Sequence changes in a nanobody designed against a DUF3179 domain-containing protein

The target was a DUF3179 domain-containing protein from Bryobacterales, possibly a single domain of it.

Target sequence: MKPHRRTFLALLLGAPWAALPAERSARGTLTMAGGRPALRTPAGALVYPSGDEPTMGVLRDQRLLGFDMELMGAFTSPDRFTVNPIHTRSIFVHRDGKRLMVTYWCDVCAIRTYTPGKCWCCQEETALDLREKDDAP

Starting nanobody, numbered sequentially along the chain: QVKLQESGGGLVQPGGSLRLSCASSVPVSELTFVGWYRQAPGKQRELVAGIIADTGNEYADSVKGRFTISRDDAKNTVFLQMNSLTTEDTAVYYCNAIRLSGYRVRFYWGQGTQVTVSS

All structures and binding outcomes described here were computed, not measured.

1. Thr32Leu in CDR1, with Tyr103Ile and Val105Phe in CDR3, was predicted to weaken binding greatly. Originally, Thr32 rested on target Phe67, while Tyr103 and Val105 formed backbone hydrogen bonds with target Leu130 and Leu128. The variant could not be placed reliably. Phenylalanine may have been too large for valine's site among target Arg63, Phe67 and those leucines. The starting sequence remained the working design.

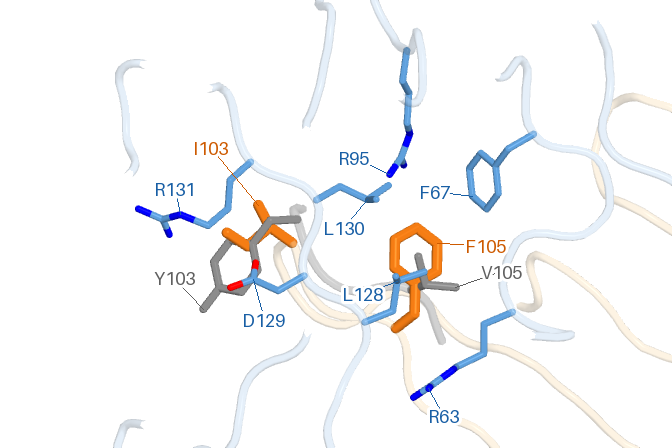
Val105Phe and Tyr103Ile near target Phe67, Leu128 and Leu130, with old side chains gray, new ones orange and target residues blue. Each close-up shows one of several predicted models, with close polar atoms joined by dashes; the discussion ignores those that don't recur across predictions.

2. For Ile98Leu, Arg104Asn and Val105Pro, all in CDR3, the predicted effect was strongly negative. Ile98 had touched target Arg63, Leu65 and Phe67, and Arg104 had formed salt bridges with target Asp107 and Asp129. No dependable pose emerged. Asparagine lacks arginine's charge and proline lacks a backbone NH, so both the salt bridges and the pairing with target Leu128 were plausible casualties.

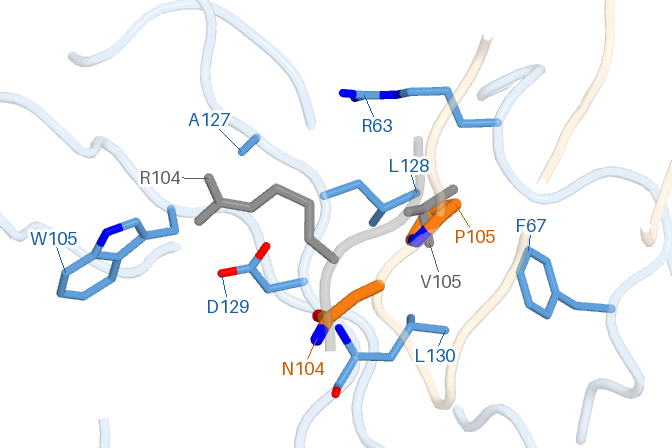
Val105Pro and Arg104Asn near target Leu128 and Asp129, with the variant overlaid on the earlier pose.

3. With Thr32Arg, Ile98Asn and Leu100Glu, the modelled interface improved. Arg32 kept the contact with target Phe67 and added hydrogen bonds to the target backbone at Arg63 and Leu65. Of isoleucine's partners, Asn98 retained only Arg63. In CDR3, Glu100 exchanged leucine's nonpolar contacts for a salt bridge with target Arg95. These polar interactions probably outweighed the lost packing, although their individual shares were unresolved. This variant became the working design.

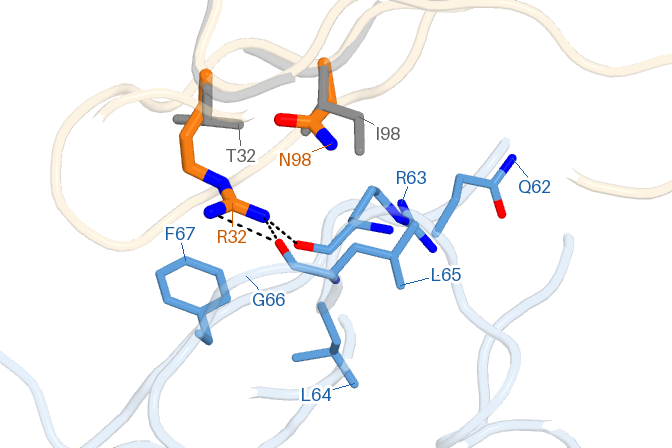
Thr32Arg and Ile98Asn near target Arg63, Leu65 and Phe67, with the old binder overlaid on the new pose.

4. Arg104Gly alone was predicted to impair binding severely. Arginine had lain against target Trp105 and bridged to Asp107 and Asp129, despite the nearby positive charge of Arg112. Glycine only grazed target Leu128 and Asp129. This acidic patch appeared to need a long, positive side chain, and glycine may also have loosened the loop.

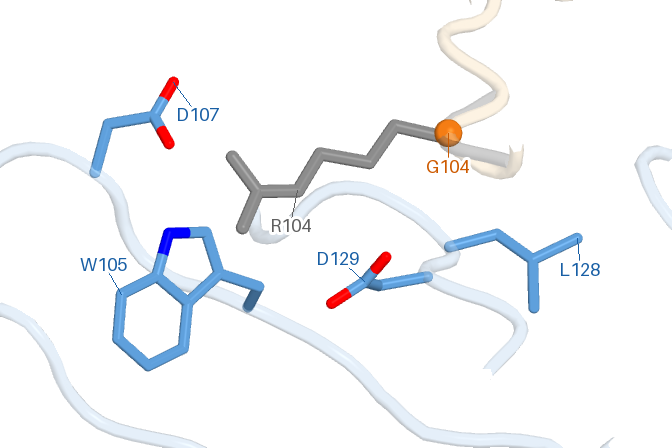
Arg104Gly beside target Trp105, Asp107, Leu128 and Asp129.

5. The variant carrying Arg32Trp, Tyr103Arg and Phe107Trp was expected to be a much weaker binder. Trp32 lost the hydrogen bond to the backbone of target Arg63. Arg103 traded tyrosine's hydrogen bond with target Asp96 for a salt bridge with Asp129, but approached the positively charged Arg112 and Arg131. In CDR3, Trp107 kept phenylalanine's partners, target Gln62, Arg63 and Glu125. No single change could be held responsible.

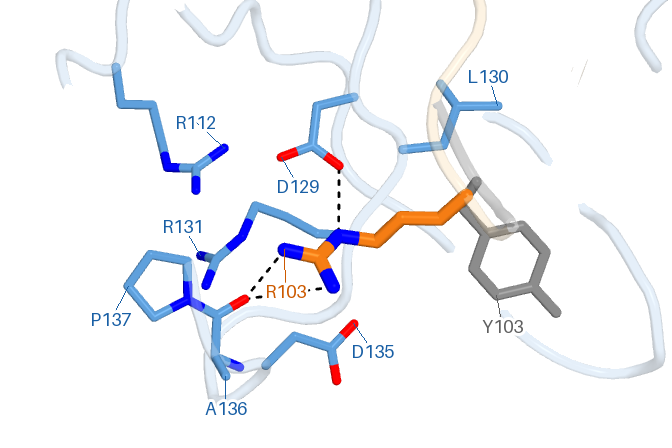
Tyr103Arg among target Arg112, Asp129 and Arg131.

6. Glu30Lys in CDR1, with Ala53Arg and Glu58Ile in CDR2, was predicted to strengthen binding. Positions 30 and 53 made no persistent target contact before or after, and Ile58 merely brushed target Thr31, to which glutamate had hydrogen-bonded. The contacts did not explain the gain. All three changes entered the working design.

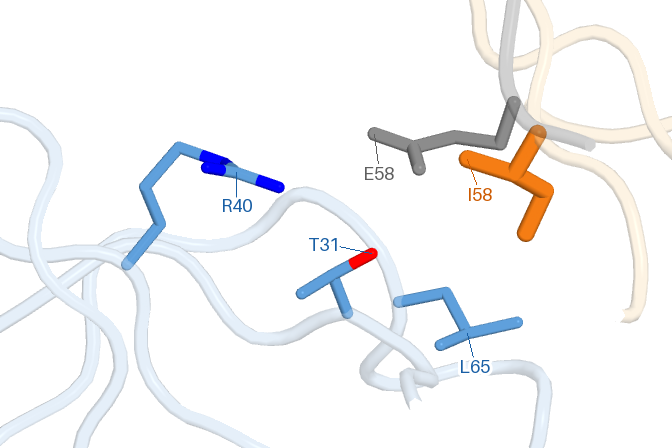
Glu58Ile near target Thr31, Arg40 and Leu65.

7. Glu100Lys caused the modelled interface to deteriorate sharply. The salt bridge with target Arg95 gave way to a meeting of like charges, and binder Tyr103 lost its hydrogen bond to target Asp96. Replacing attraction with repulsion was the likely cause.

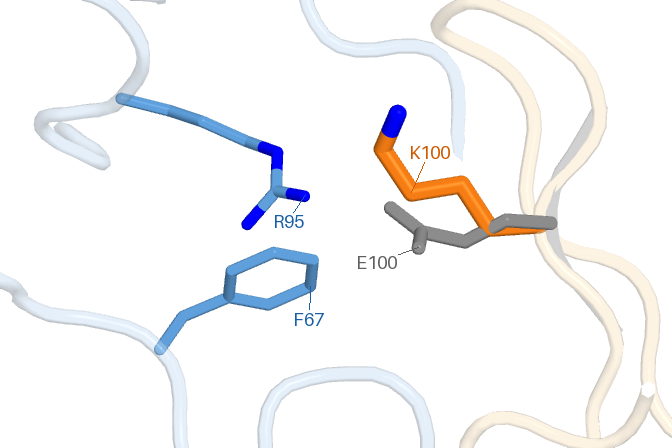
Glu100Lys beside target Arg95 and Phe67.

8. Together, Glu100Asp, Tyr103Ile and Phe107Lys had a negative predicted effect. Asp100 preserved the salt bridge with target Arg95. Ile103 kept the backbone pairing with target Leu130, but lost tyrosine's packing against target Leu100 and Leu130 and its hydrogen bond to Asp96. Lys107 formed a salt bridge with target Glu125 while lying close to Arg63. The missing ring contacts or that repulsion could have accounted for the decline.

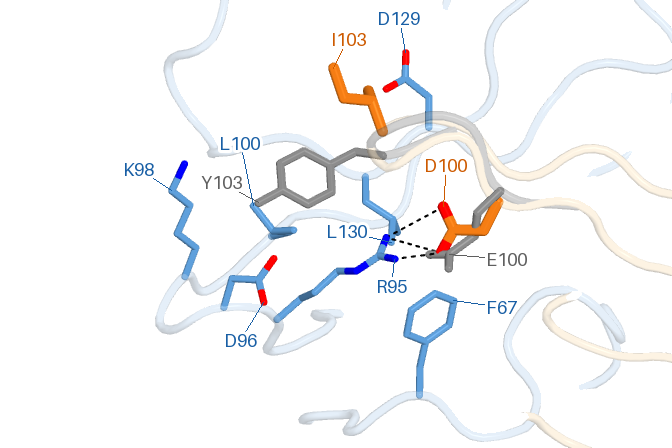
Tyr103Ile and Glu100Asp near target Arg95, Asp96, Leu100 and Leu130.

9. Phe33Val, Asn98Ile and Phe107Ser left predicted binding essentially unchanged. In CDR1, Val33 kept only a faint version of phenylalanine's contact with target Leu65. Ile98 lost asparagine's hydrogen bond to target Gln62, while Ser107 gained one to the same residue and gave up contact with Glu125. These shifts may have offset each other. The working design was retained.

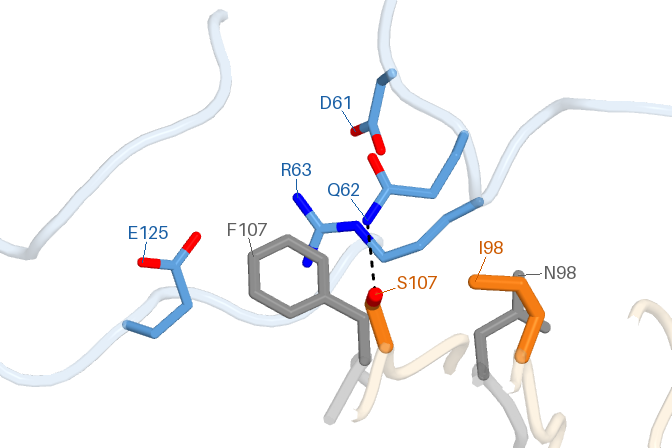
Phe107Ser and Asn98Ile near target Gln62, Arg63 and Glu125.

10. Asp54Gly in CDR2 had a neutral predicted effect. Neither residue engaged the target consistently, which suggested that this side chain contributed little. The change was not adopted.

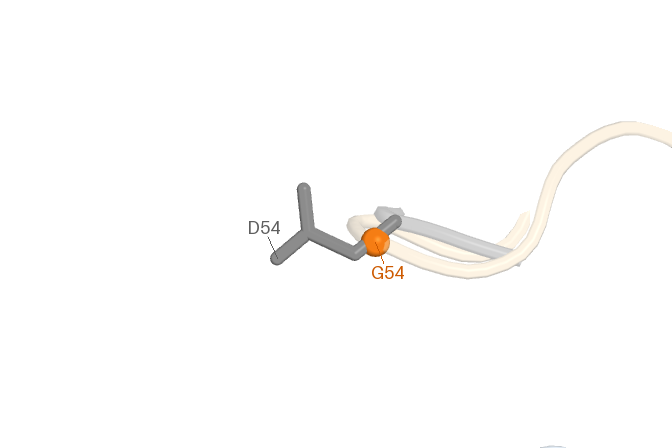
Asp54Gly, with no target residue close enough to be drawn.

11. With Phe33Asp, Tyr103Arg and Val105Ile, the modelled interface neither improved nor deteriorated appreciably. Asp33 lost contact with target Leu65. Arg103 again bridged to target Asp129 near Arg112 and Arg131, this time without the backbone pairing to Leu130. Ile105 preserved valine's contacts and added a backbone hydrogen bond to target Arg63. Binder Arg53 gained hydrogen bonds to the target backbone as Arg32 lost some contacts. Arg103 was thus tolerable in this combination, but nothing was carried forward.

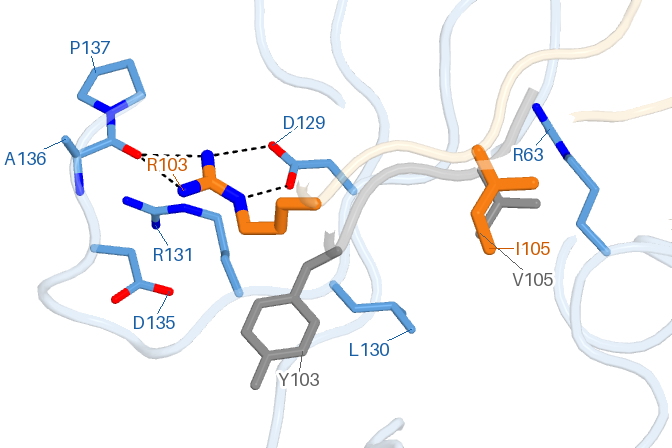
Tyr103Arg and Val105Ile near target Arg63, Asp129 and Arg131.

12. Thr55Ile in CDR2, with Asn98Ile and Phe107Ala, was predicted to weaken binding substantially. Ile55, like threonine, made only glancing contact. Ile98 and Ala107 both touched target Arg63 but lost Gln62 and Glu125, respectively, and binder Arg32 lost its hydrogen bond to the Arg63 backbone. Unlike serine in variant 9, alanine could not replace the hydrogen bond to Gln62, which may partly explain the difference.

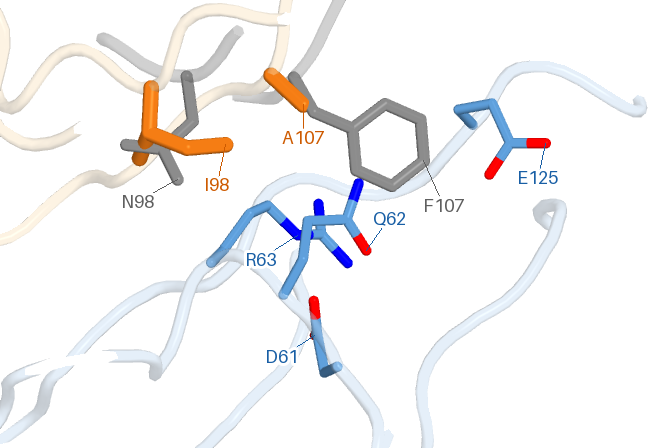
Phe107Ala and Asn98Ile near target Gln62, Arg63 and Glu125.

13. The reversion Glu100Leu was expected to give a weaker binder. Leucine lay against target Phe67 and Arg95 but could not form the salt bridge, and framework contacts with target Met32 and Gly34 disappeared. The milder loss than with lysine fitted a preference for negative over neutral over positive charge here.

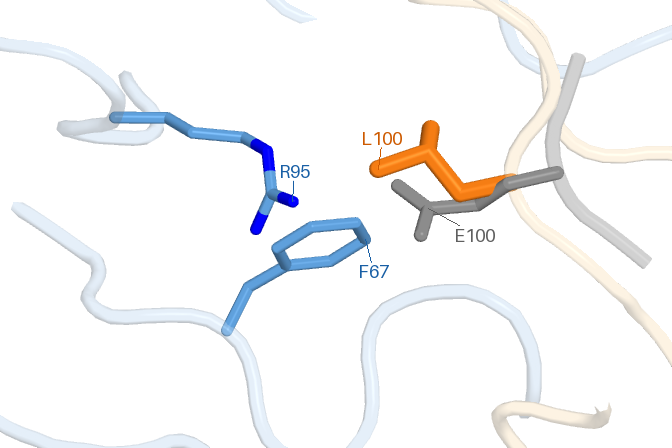
Glu100Leu beside target Phe67 and Arg95.

14. Phe33Ala was predicted to improve binding. The ring's contact with target Leu65 vanished, and alanine made no lasting contact, but binder Thr55 now settled against target Gly66 and hydrogen-bonded to its backbone. Removing bulk may have let CDR2 approach more closely. Valine and aspartate had brought no net gain here, though both had been accompanied by other changes. Ala33 joined the working design.

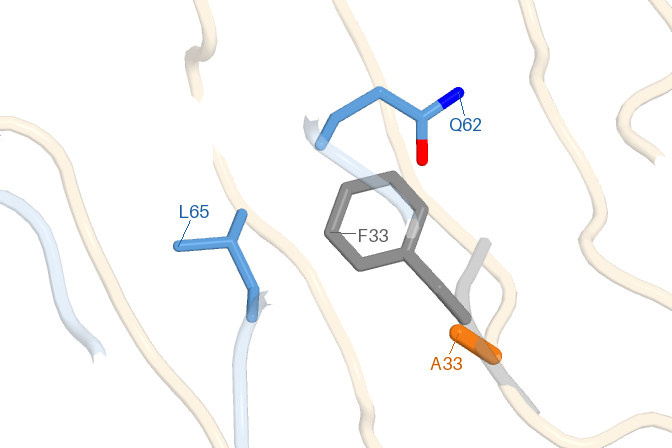
Phe33Ala near target Gln62 and Leu65.

15. Under Arg32Trp, Glu100Asn and Tyr103Arg, the modelled interface deteriorated markedly. Trp32 again lacked the hydrogen bond to the backbone of target Arg63. Asn100 hydrogen-bonded to target Arg95 without offering a complementary charge, and Arg103 left target Asp96 for Asp129. Binder Thr55 also lost its hold on target Gly66. The new hydrogen bonds apparently failed to compensate.

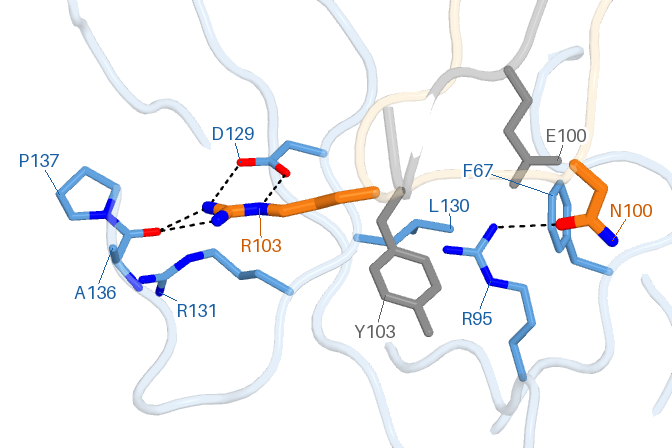
Tyr103Arg and Glu100Asn near target Arg95, Asp129 and Arg131.

16. Arg32Tyr, Asn98Gln and Phe107Thr were predicted to impair binding heavily. Tyr32 still touched target Phe67 but made none of arginine's hydrogen bonds to the target backbone. Gln98 lost the hydrogen bond to target Gln62, and Thr107 scarcely reached Arg63 and Glu125. Losses along the target segment from Gln62 to Gly66 probably added up.

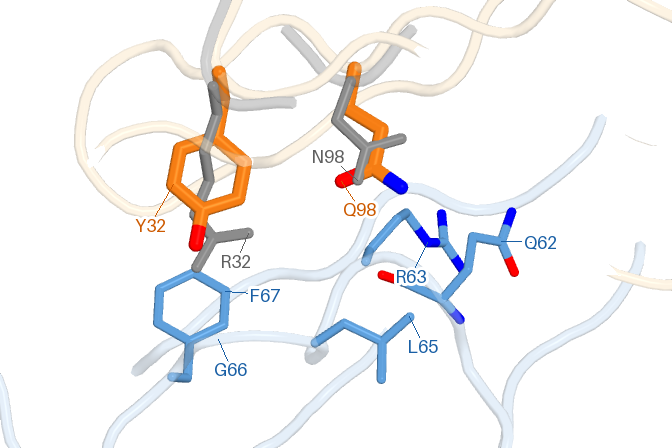
Arg32Tyr and Asn98Gln near target Gln62, Arg63, Leu65 and Phe67.

Variant 14 was the best design overall, carrying Glu30Lys, Thr32Arg, Phe33Ala, Ala53Arg, Glu58Ile, Ile98Asn and Leu100Glu. It had a confidently modelled interface and was expected to be a far stronger binder than the starting nanobody.

Final sequence: QVKLQESGGGLVQPGGSLRLSCASSVPVSKLRAVGWYRQAPGKQRELVAGIIRDTGNIYADSVKGRFTISRDDAKNTVFLQMNSLTTEDTAVYYCNANRESGYRVRFYWGQGTQVTVSS

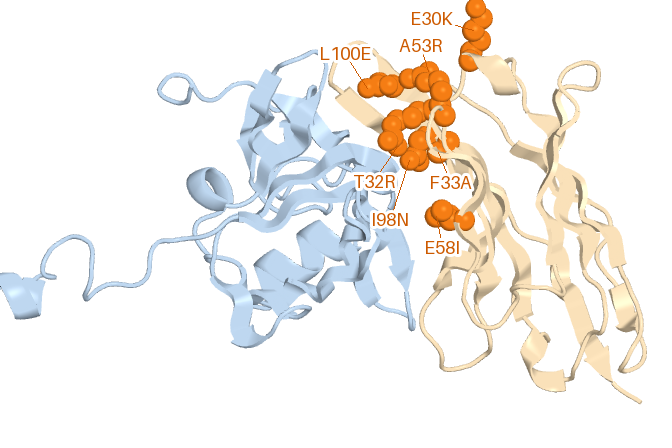
The final complex, with the target pale blue, the binder pale orange and side chains that differ from the start as orange spheres.

The predictions most clearly favored complementary charges in CDR3: glutamate at binder position 100 facing target Arg95, and arginine at 104 facing target Asp107 and Asp129. Single changes also favored alanine over phenylalanine at binder position 33.

Evidence from combined changes was less direct. It favored arginine at binder position 32, donating hydrogen bonds to the target backbone at Arg63 and Leu65, and a hydrogen-bond partner for target Gln62, such as Asn98. Binder Tyr103 and Val105 paired with the target strand at Leu130 and Leu128, with tyrosine also reaching Asp96 and valine fitting against Phe67. Isoleucine at 105 appeared tolerable. Binder Phe107 covered target Arg63 and Glu125, and no variant replacing it improved predicted binding.

The predictions argued against positive or nonpolar residues at binder position 100 and against removing the charge at 104. More tentatively, they disfavored aromatic residues at 32 and phenylalanine or proline at 105.